Designing a minibinder against a DUF1508 domain-containing protein

How does a small protein hold a surface that is greasy in one place and charged in the next? An oily side chain suits the first and wastes the second, while a charged one does the reverse. The target here is a DUF1508 domain-containing protein from Bacteroidota, and the binder is a minibinder of 87 residues.

Target sequence: MILEFTDDEITPIHTKNMKREPTFEIARSRDKKYYWNLKASFGQVLLTSGIYSSKDNCIEGIVLSKESIKNSNFLPQQTTNGEYYIVQISIDCQFLSRSEFYSTKESMEIGLIAIKKCIPIADIFEIL

Starting binder sequence: QASLSREERAEVVALMKELIRASPNDPRVAGLNIDDFEGVDIDDDDELLDLFVYFFLYFPPPSEPNAARYRRLYSFFRRFLRAFLAQ

Computed backbone of the complex, before any changes:
């Protein structure tokens, strides 16, 4: 949720043994709106949401993403340049998020495995 | 039945590192930090899956002479994934 450190500290001491975990990270757009990214354990961005007018709506979007993990919620797509990507839709068929672009169908399939593994276990963090 | 042996898991990590080191100028490999392949508990199936996903999302299929190592690594991944999803 909120990073644990004070403004007076330059860098807290971190242990090297801390295990990386997937996260839903809430960020601000240039227009002071909100969006989230799903990040896998090594920080790779798997999904990026649309834009929300409030933080509460953004959090609700994350909850909907966690509820929208059936195969039917993930639509494989292709750009005109032949790149592959995945669109996540809610139960009500509303757009939730889009994956990174993949150069091959195989990479897209690996990305979907990662997405479906990470969503249930990812905690919410806010980047301020 | 058993996914990958401990020896095979160690070989997986070694192959990933070898391929990364062999591809220093590939822009897609720039998303991989070789230090992230240290300290991973390869006996933990979830951590090993995370490592496979991390590698394969960024590392494109190479041309020879690295293609053989990549095919072997992909073969390990397919066997691992089959066992992981079967549970």

On the target, Phe42, Ile110, Ile113 and Ala114 offer nonpolar surface. Around them lie the acids Glu83, Glu100 and Glu106 and the bases Lys19 and Lys117, with polar groups such as Ser41, Gln44 and Tyr102 between. A binder must match each patch with the right partner, and the starting design has no dependable predicted placement on the site.

Structures and binding changes alike are computed by a model, not measured, so whether any of these designs really binds is unknown. Each variant is built on the template, meaning the best design so far. If it improves on the template, its edits are kept; if not, they are dropped.

1. What happens when two binder loop residues become basic together, Gly31→Arg and Pro61→Arg? Computed binding goes up, and both edits enter the template. Neither original residue has a dependable contact to compare. In the variant, Arg31 forms a salt bridge with target Glu100 and Arg61 forms one with target Glu106. The likely reason is charge: each arginine meets an acid that glycine or proline cannot pair with. The two arrive together, so their shares are unknown.

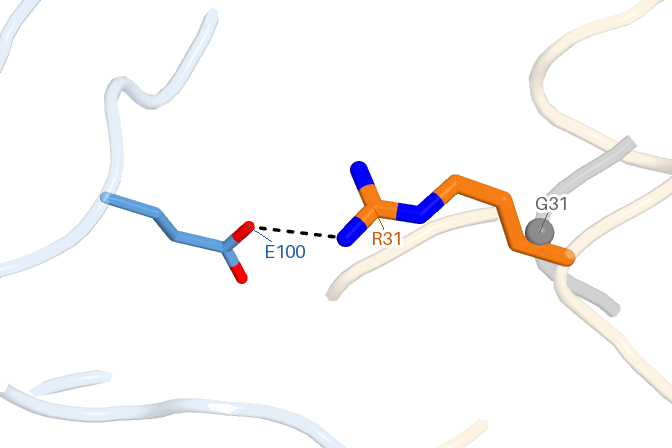
Close-up of Gly31→Arg with target Glu100; the old side chain is gray, the new one orange and the target blue. Each close-up shows one of several predicted models, with close polar atoms joined by dashes; the text counts only contacts that most of the models share.

2. The binder's loop residue Pro65 has no lasting contact with the target. Does Pro65→Glu change anything? The edit is predicted to be harmless, with binding about level, and the template stays as it is. Glu65 finds no lasting partner either. Presumably a charge counts for little where no target group is close enough to answer it.

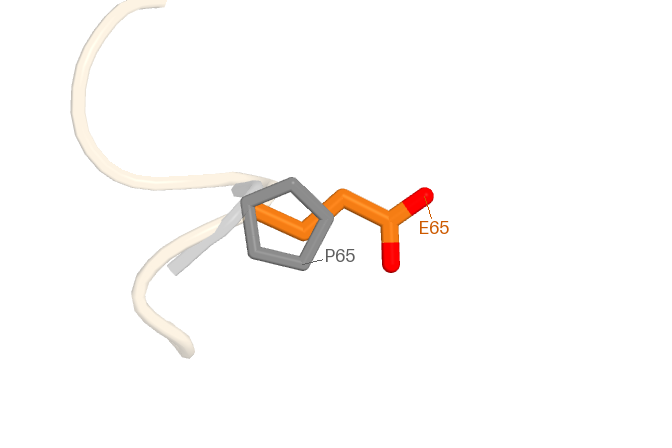
Close-up of Pro65→Glu, where no target residue is near enough to be drawn.

3. Leu49, on the binder's third helix, rests against target Lys117. What does the slightly smaller Leu49→Val do? Computed binding barely moves, so leucine stays in the template. Val49 still lies against Lys117, and binder Tyr58 picks up a contact with target Glu100. Both side chains are nonpolar and similar in size, which probably explains why the exchange matters so little.

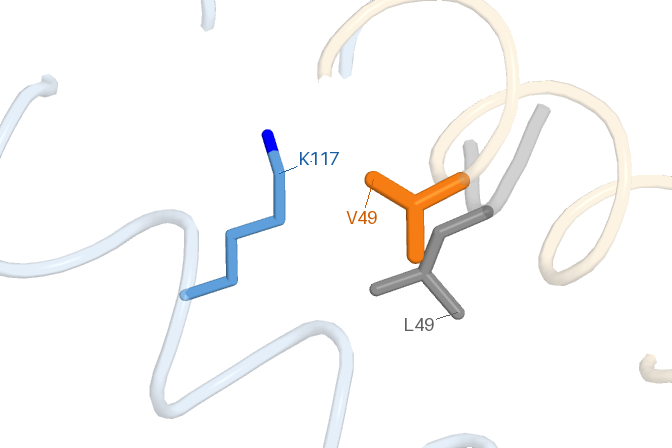
Close-up of Leu49→Val with target Lys117.

4. Consider two edits that bring in aspartate: Asn33→Asp in a loop and Glu47→Asp on helix 3. Do they help? The pair is predicted to be harmless, no better than the template, and is not kept. Residue 33 has no lasting contact before or after. Glu47 sits against target Lys19; Asp47 does too, and also shows a salt bridge with it, while binder Val40 gains a contact with target Phe42. Those additions bring no computed benefit, and the contacts do not say why.

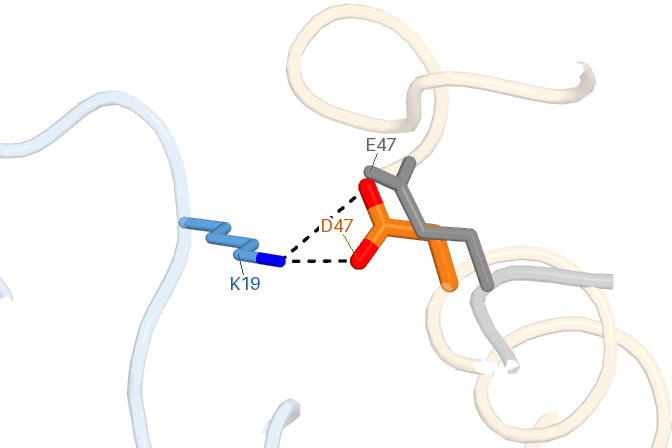
Close-up of Glu47→Asp with target Lys19.

5. Phe56, on helix 3, packs against target Ile110. Can a long, charged side chain take its place, as in Phe56→Arg? This edit is predicted to be strongly harmful, and the template keeps phenylalanine. The variant has no reliable predicted placement, so its own contacts cannot be read. A fair inference is that a positive charge is a poor substitute for an oily ring beside isoleucine.

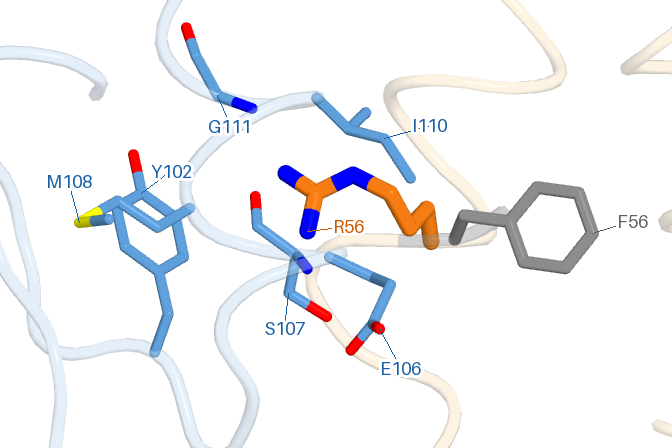
Close-up of Phe56→Arg, laid onto the earlier design's pose, with target Tyr102, Glu106, Ser107, Met108, Ile110 and Gly111.

6. Two neighbors on helix 3, Leu51 and Tyr54, both pack on target Phe42. What if both are edited, Leu51→Val and Tyr54→Ile? Computed binding goes down sharply, and neither edit is kept. The model no longer places the binder with confidence. Both edits trim side chains that cover Phe42, and lost coverage there may be the cause, but the variant cannot say which edit does the damage.

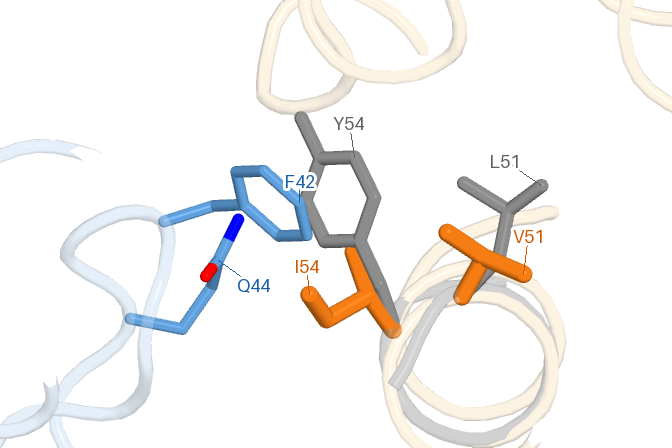
Close-up of Leu51→Val and Tyr54→Ile with target Phe42 and Gln44.

7. Now pair Gly39→Ser on helix 2 with Val53→Glu on helix 3. Is an acid tolerable at position 53, where valine packs on target Ile110? The pair is predicted to boost binding, and both edits join the template. Ser39, like Gly39, has no lasting contact. Glu53 still packs on Ile110, reaches Ala114 and forms a salt bridge with target Lys117. Elsewhere, Val40 meets Phe42, Arg61 touches Thr104, and the backbone of Phe56 hydrogen-bonds to Ser107. The new charge pairing probably contributes, though the two edits are never separated.

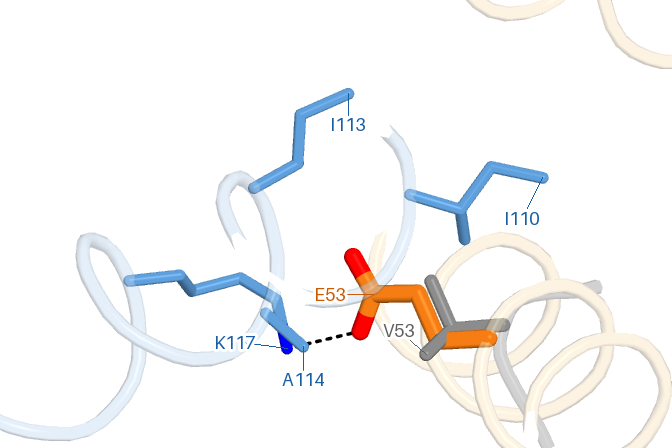
Close-up of Val53→Glu with target Ile110, Ile113, Ala114 and Lys117.

8. Position 56 comes up again, this time with a nonpolar replacement: does Phe56→Leu hold? It does, with computed binding about the same, but it gains nothing and phenylalanine remains. Leu56 packs on target Ser107 and Ile110, though the backbone hydrogen bond to Ser107 disappears. The binder also shifts: the salt bridges from Arg31 to Glu100 and from Glu53 to Lys117 are lost, while Glu53 gains hydrogen bonds to Gln44 and Tyr102, and Tyr54 packs on Gln44. Leucine is probably tolerated because it is still oily.

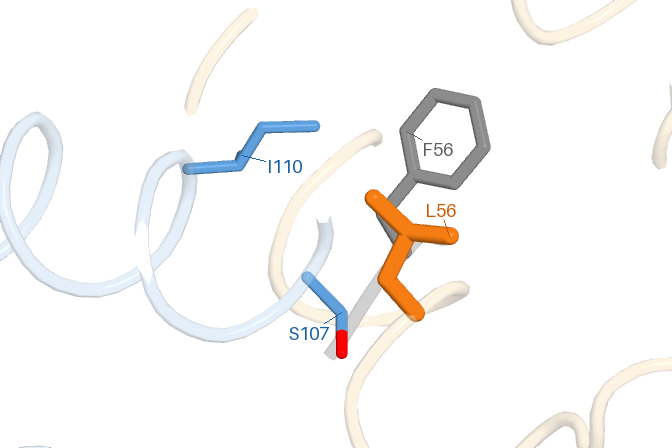
Close-up of Phe56→Leu with target Ser107 and Ile110.

9. Asp36 on helix 2 and Tyr54 on helix 3 both touch target Phe42. How does the design take Asp36→Gly together with Tyr54→Val? Badly: the pair is predicted to diminish binding by a large margin, and the template is unchanged. No trustworthy placement survives. Each edit removes side-chain bulk near Phe42, a plausible reason for the loss, but the blame cannot be divided between them.

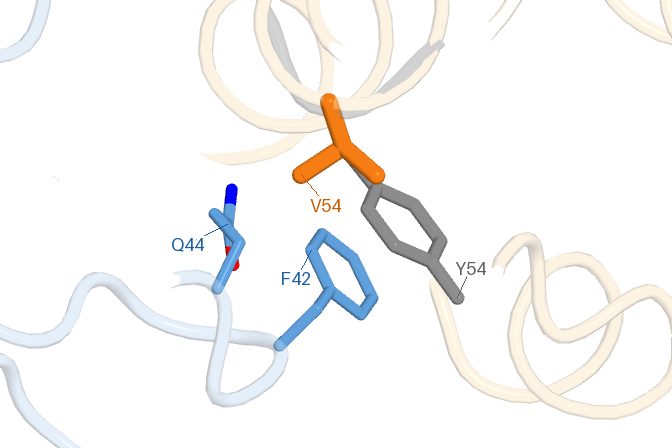
Close-up of Tyr54→Val, laid onto the earlier design's pose, with target Phe42 and Gln44.

10. Suppose the rings stay and only the hydroxyl groups go, through Tyr54→Phe on helix 3 and Tyr74→Phe on helix 4. Is that gentler? Not according to the model: computed binding falls steeply, and both tyrosines are retained. In the template Tyr54 packs on target Phe42 and Tyr74 on target Glu106; the variant has no dependable pose. Neither tyrosine shows a hydrogen bond to the target beforehand, so the contacts do not explain why so small a change costs so much.

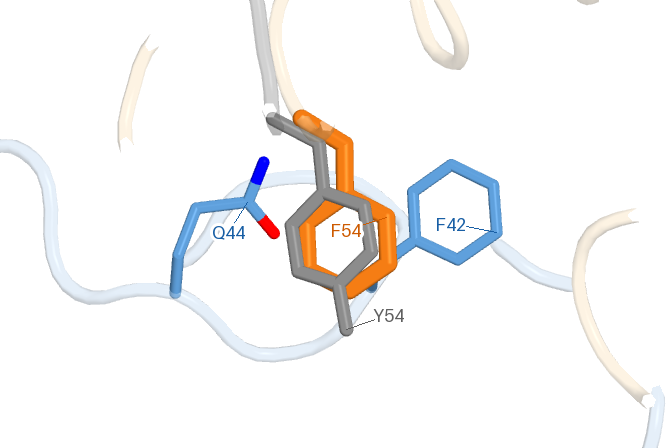
Close-up of Tyr54→Phe with target Phe42 and Gln44.

11. Can the acid at position 53 be one carbon shorter? Here Glu53→Asp is combined with Tyr74→Asn. The combination is predicted to be very harmful, so neither edit is carried forward. Glu53 had packed on target Ile110 and Ala114 and paired with Lys117, and Tyr74 had packed on Glu106; with both changed, the predicted placement is lost. Aspartate keeps the charge but has less reach, which may matter, yet the loss of the Tyr74 ring could matter as much.

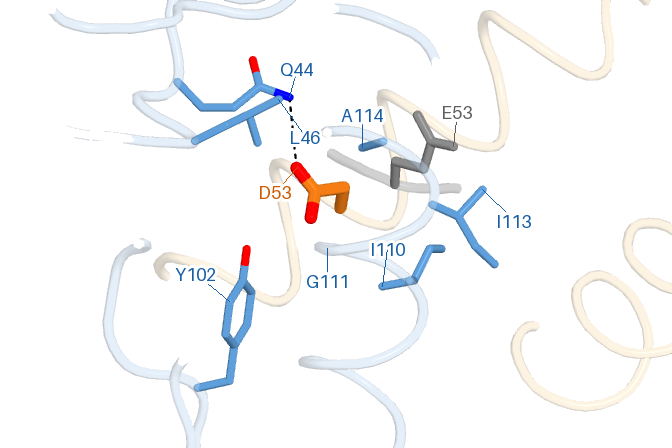
Close-up of Glu53→Asp with target Gln44, Leu46, Tyr102, Ile110, Gly111, Ile113 and Ala114.

12. What if helix 3 trades an acid for a ring and a ring for an acid, with Glu53→Tyr and Tyr58→Asp? Computed binding drops a long way, and the template stands. Glu53 has the contacts just described, and Tyr58 packs on target Gln44; the variant shows no reliable arrangement in their place. Tyrosine has no negative charge to offer Lys117, a likely part of the trouble, but the effect of Asp58 is mixed in with it.

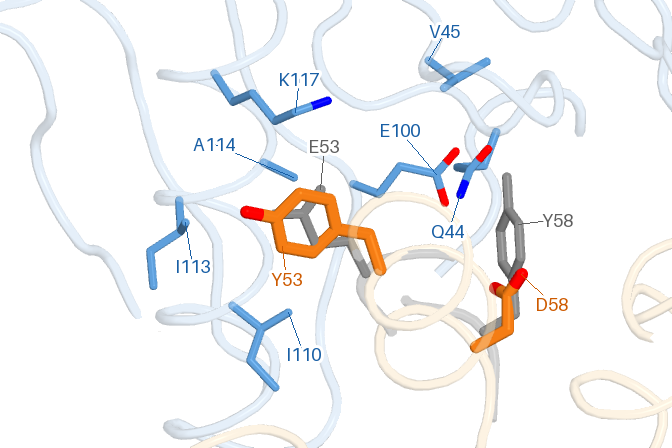
Close-up of Glu53→Tyr and Tyr58→Asp with target Gln44, Val45, Glu100, Ile110, Ile113, Ala114 and Lys117.

13. Glu47 now only grazes target Lys19. Does removing its charge, by Glu47→Val, make a difference? The edit is predicted to be harmless, leaving binding about level, and glutamate stays. Val47 makes the same marginal contact with Lys19. With so slight a touch in either case, the side chain here probably carries little of the computed binding.

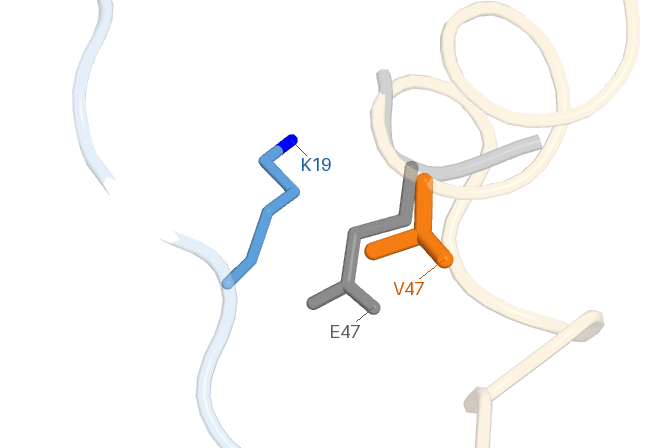
Close-up of Glu47→Val with target Lys19.

14. Leu57, on helix 3, packs on target Gln44 and Tyr102. Its isomer has the same atoms but branches closer to the backbone. What does Leu57→Ile do? Computed binding goes up by a large margin, and isoleucine enters the template. Ile57 packs on Tyr102 and Gly111. At a distance, binder Arg28 gains a salt bridge with target Glu83, a hydrogen bond to the backbone of Phe101 and a contact with Ser103. Three contacts fade: Leu49 with Lys117, Tyr74 with Glu106 and Leu81 with Ile113. The change in shape may let the binder settle differently, with the new Arg28 contacts outweighing those losses.

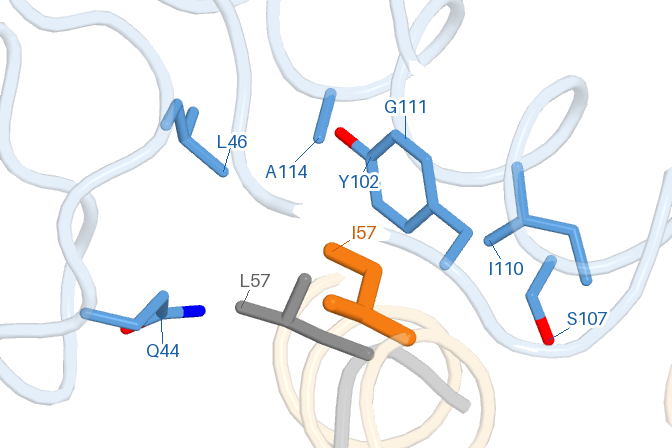
Close-up of Leu57→Ile with target Gln44, Leu46, Tyr102, Ser107, Ile110, Gly111 and Ala114.

15. Ala10→Glu on helix 1 is joined to Asp50→Gly on helix 3. What does the pair cost or gain? It is predicted to be harmful, and the template keeps both original residues. Position 10 has no lasting contact either way. Asp50, by contrast, packs on and hydrogen-bonds to target Ser41 and forms a salt bridge with Lys117, whereas Gly50 merely brushes Phe42 and Lys117. Losing that acidic side chain is the likelier cause, although the edits are not tested apart.

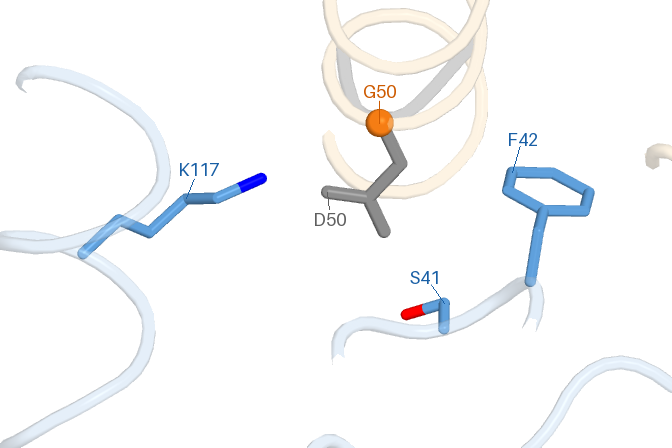
Close-up of Asp50→Gly with target Ser41, Phe42 and Lys117.

16. Last, helix 4 becomes more polar through Phe77→His and Leu81→Arg. Can it afford to? Computed binding goes down, and neither edit is kept. His77 still packs on target Ile110, as Phe77 does, and Arg81 packs on Ile113, which Leu81 hardly reaches. Elsewhere Asp50 gains a contact with Phe42 while Val40 loses its own. The contact lists alone do not account for the drop; placing more polar groups against isoleucines may be part of it.

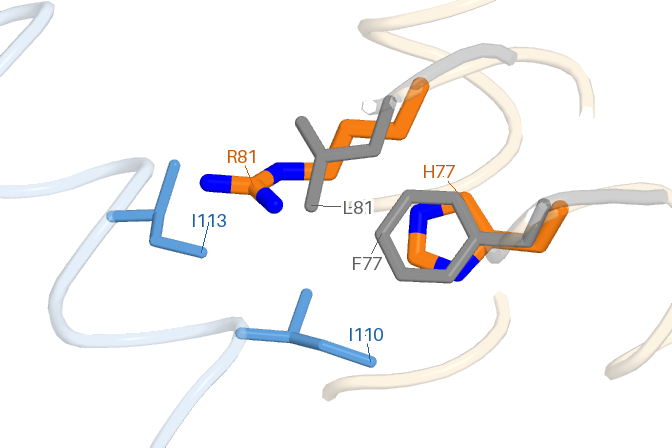
Close-up of Phe77→His and Leu81→Arg with target Ile110 and Ile113.

The overall best is therefore the template after Leu57→Ile. It carries Gly31→Arg, Gly39→Ser, Val53→Glu, Leu57→Ile and Pro61→Arg, and its computed binding is far better than the start's, with a confident predicted interface.

Final binder sequence: QASLSREERAEVVALMKELIRASPNDPRVARLNIDDFESVDIDDDDELLDLFEYFFIYFPRPSEPNAARYRRLYSFFRRFLRAFLAQ

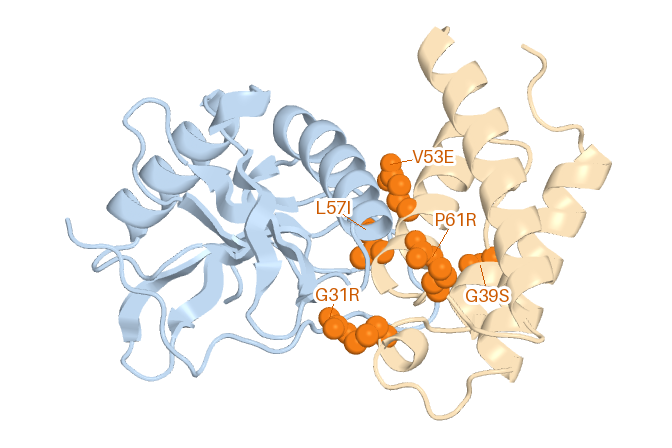
The whole final complex, with the target pale blue, the binder pale orange and the side chains that differ from the start shown as orange spheres.

What does this target want from a binder? The predictions favor a helix 3 that is oily where the target is oily and acidic where it is basic. Position 56, against Ile110, wants a nonpolar side chain: phenylalanine and leucine serve about equally, and arginine fails. Position 57 prefers isoleucine to leucine, the clearest single gain. Leu51 and Tyr54 cover Phe42 and are best left alone; every variant that alters Tyr54 fares far worse, though always with a second edit present.

Acids suit the neighborhood of Lys117. Glu53 pairs with it while packing on Ile110 and Ala114, and the variants with aspartate or tyrosine there do much worse, again in company with other edits. Asp50 reaches both Ser41 and Lys117, and the pair that removes it is harmful. Position 47, near Lys19, is more forgiving, accepting valine alone and aspartate alongside another edit.

The loops want arginine facing the target's acids: Arg28 toward Glu83, Arg31 toward Glu100 and Arg61 toward Glu106. The last two were introduced together, so their separate worth is open, and position 28 was never varied.

The things to avoid are a positive charge at position 56, trimming the side chains over Phe42, and, more tentatively, polar replacements on helix 4 near Ile110 and Ile113. Charge added where the target is out of reach, as at position 65, is predicted to bring nothing.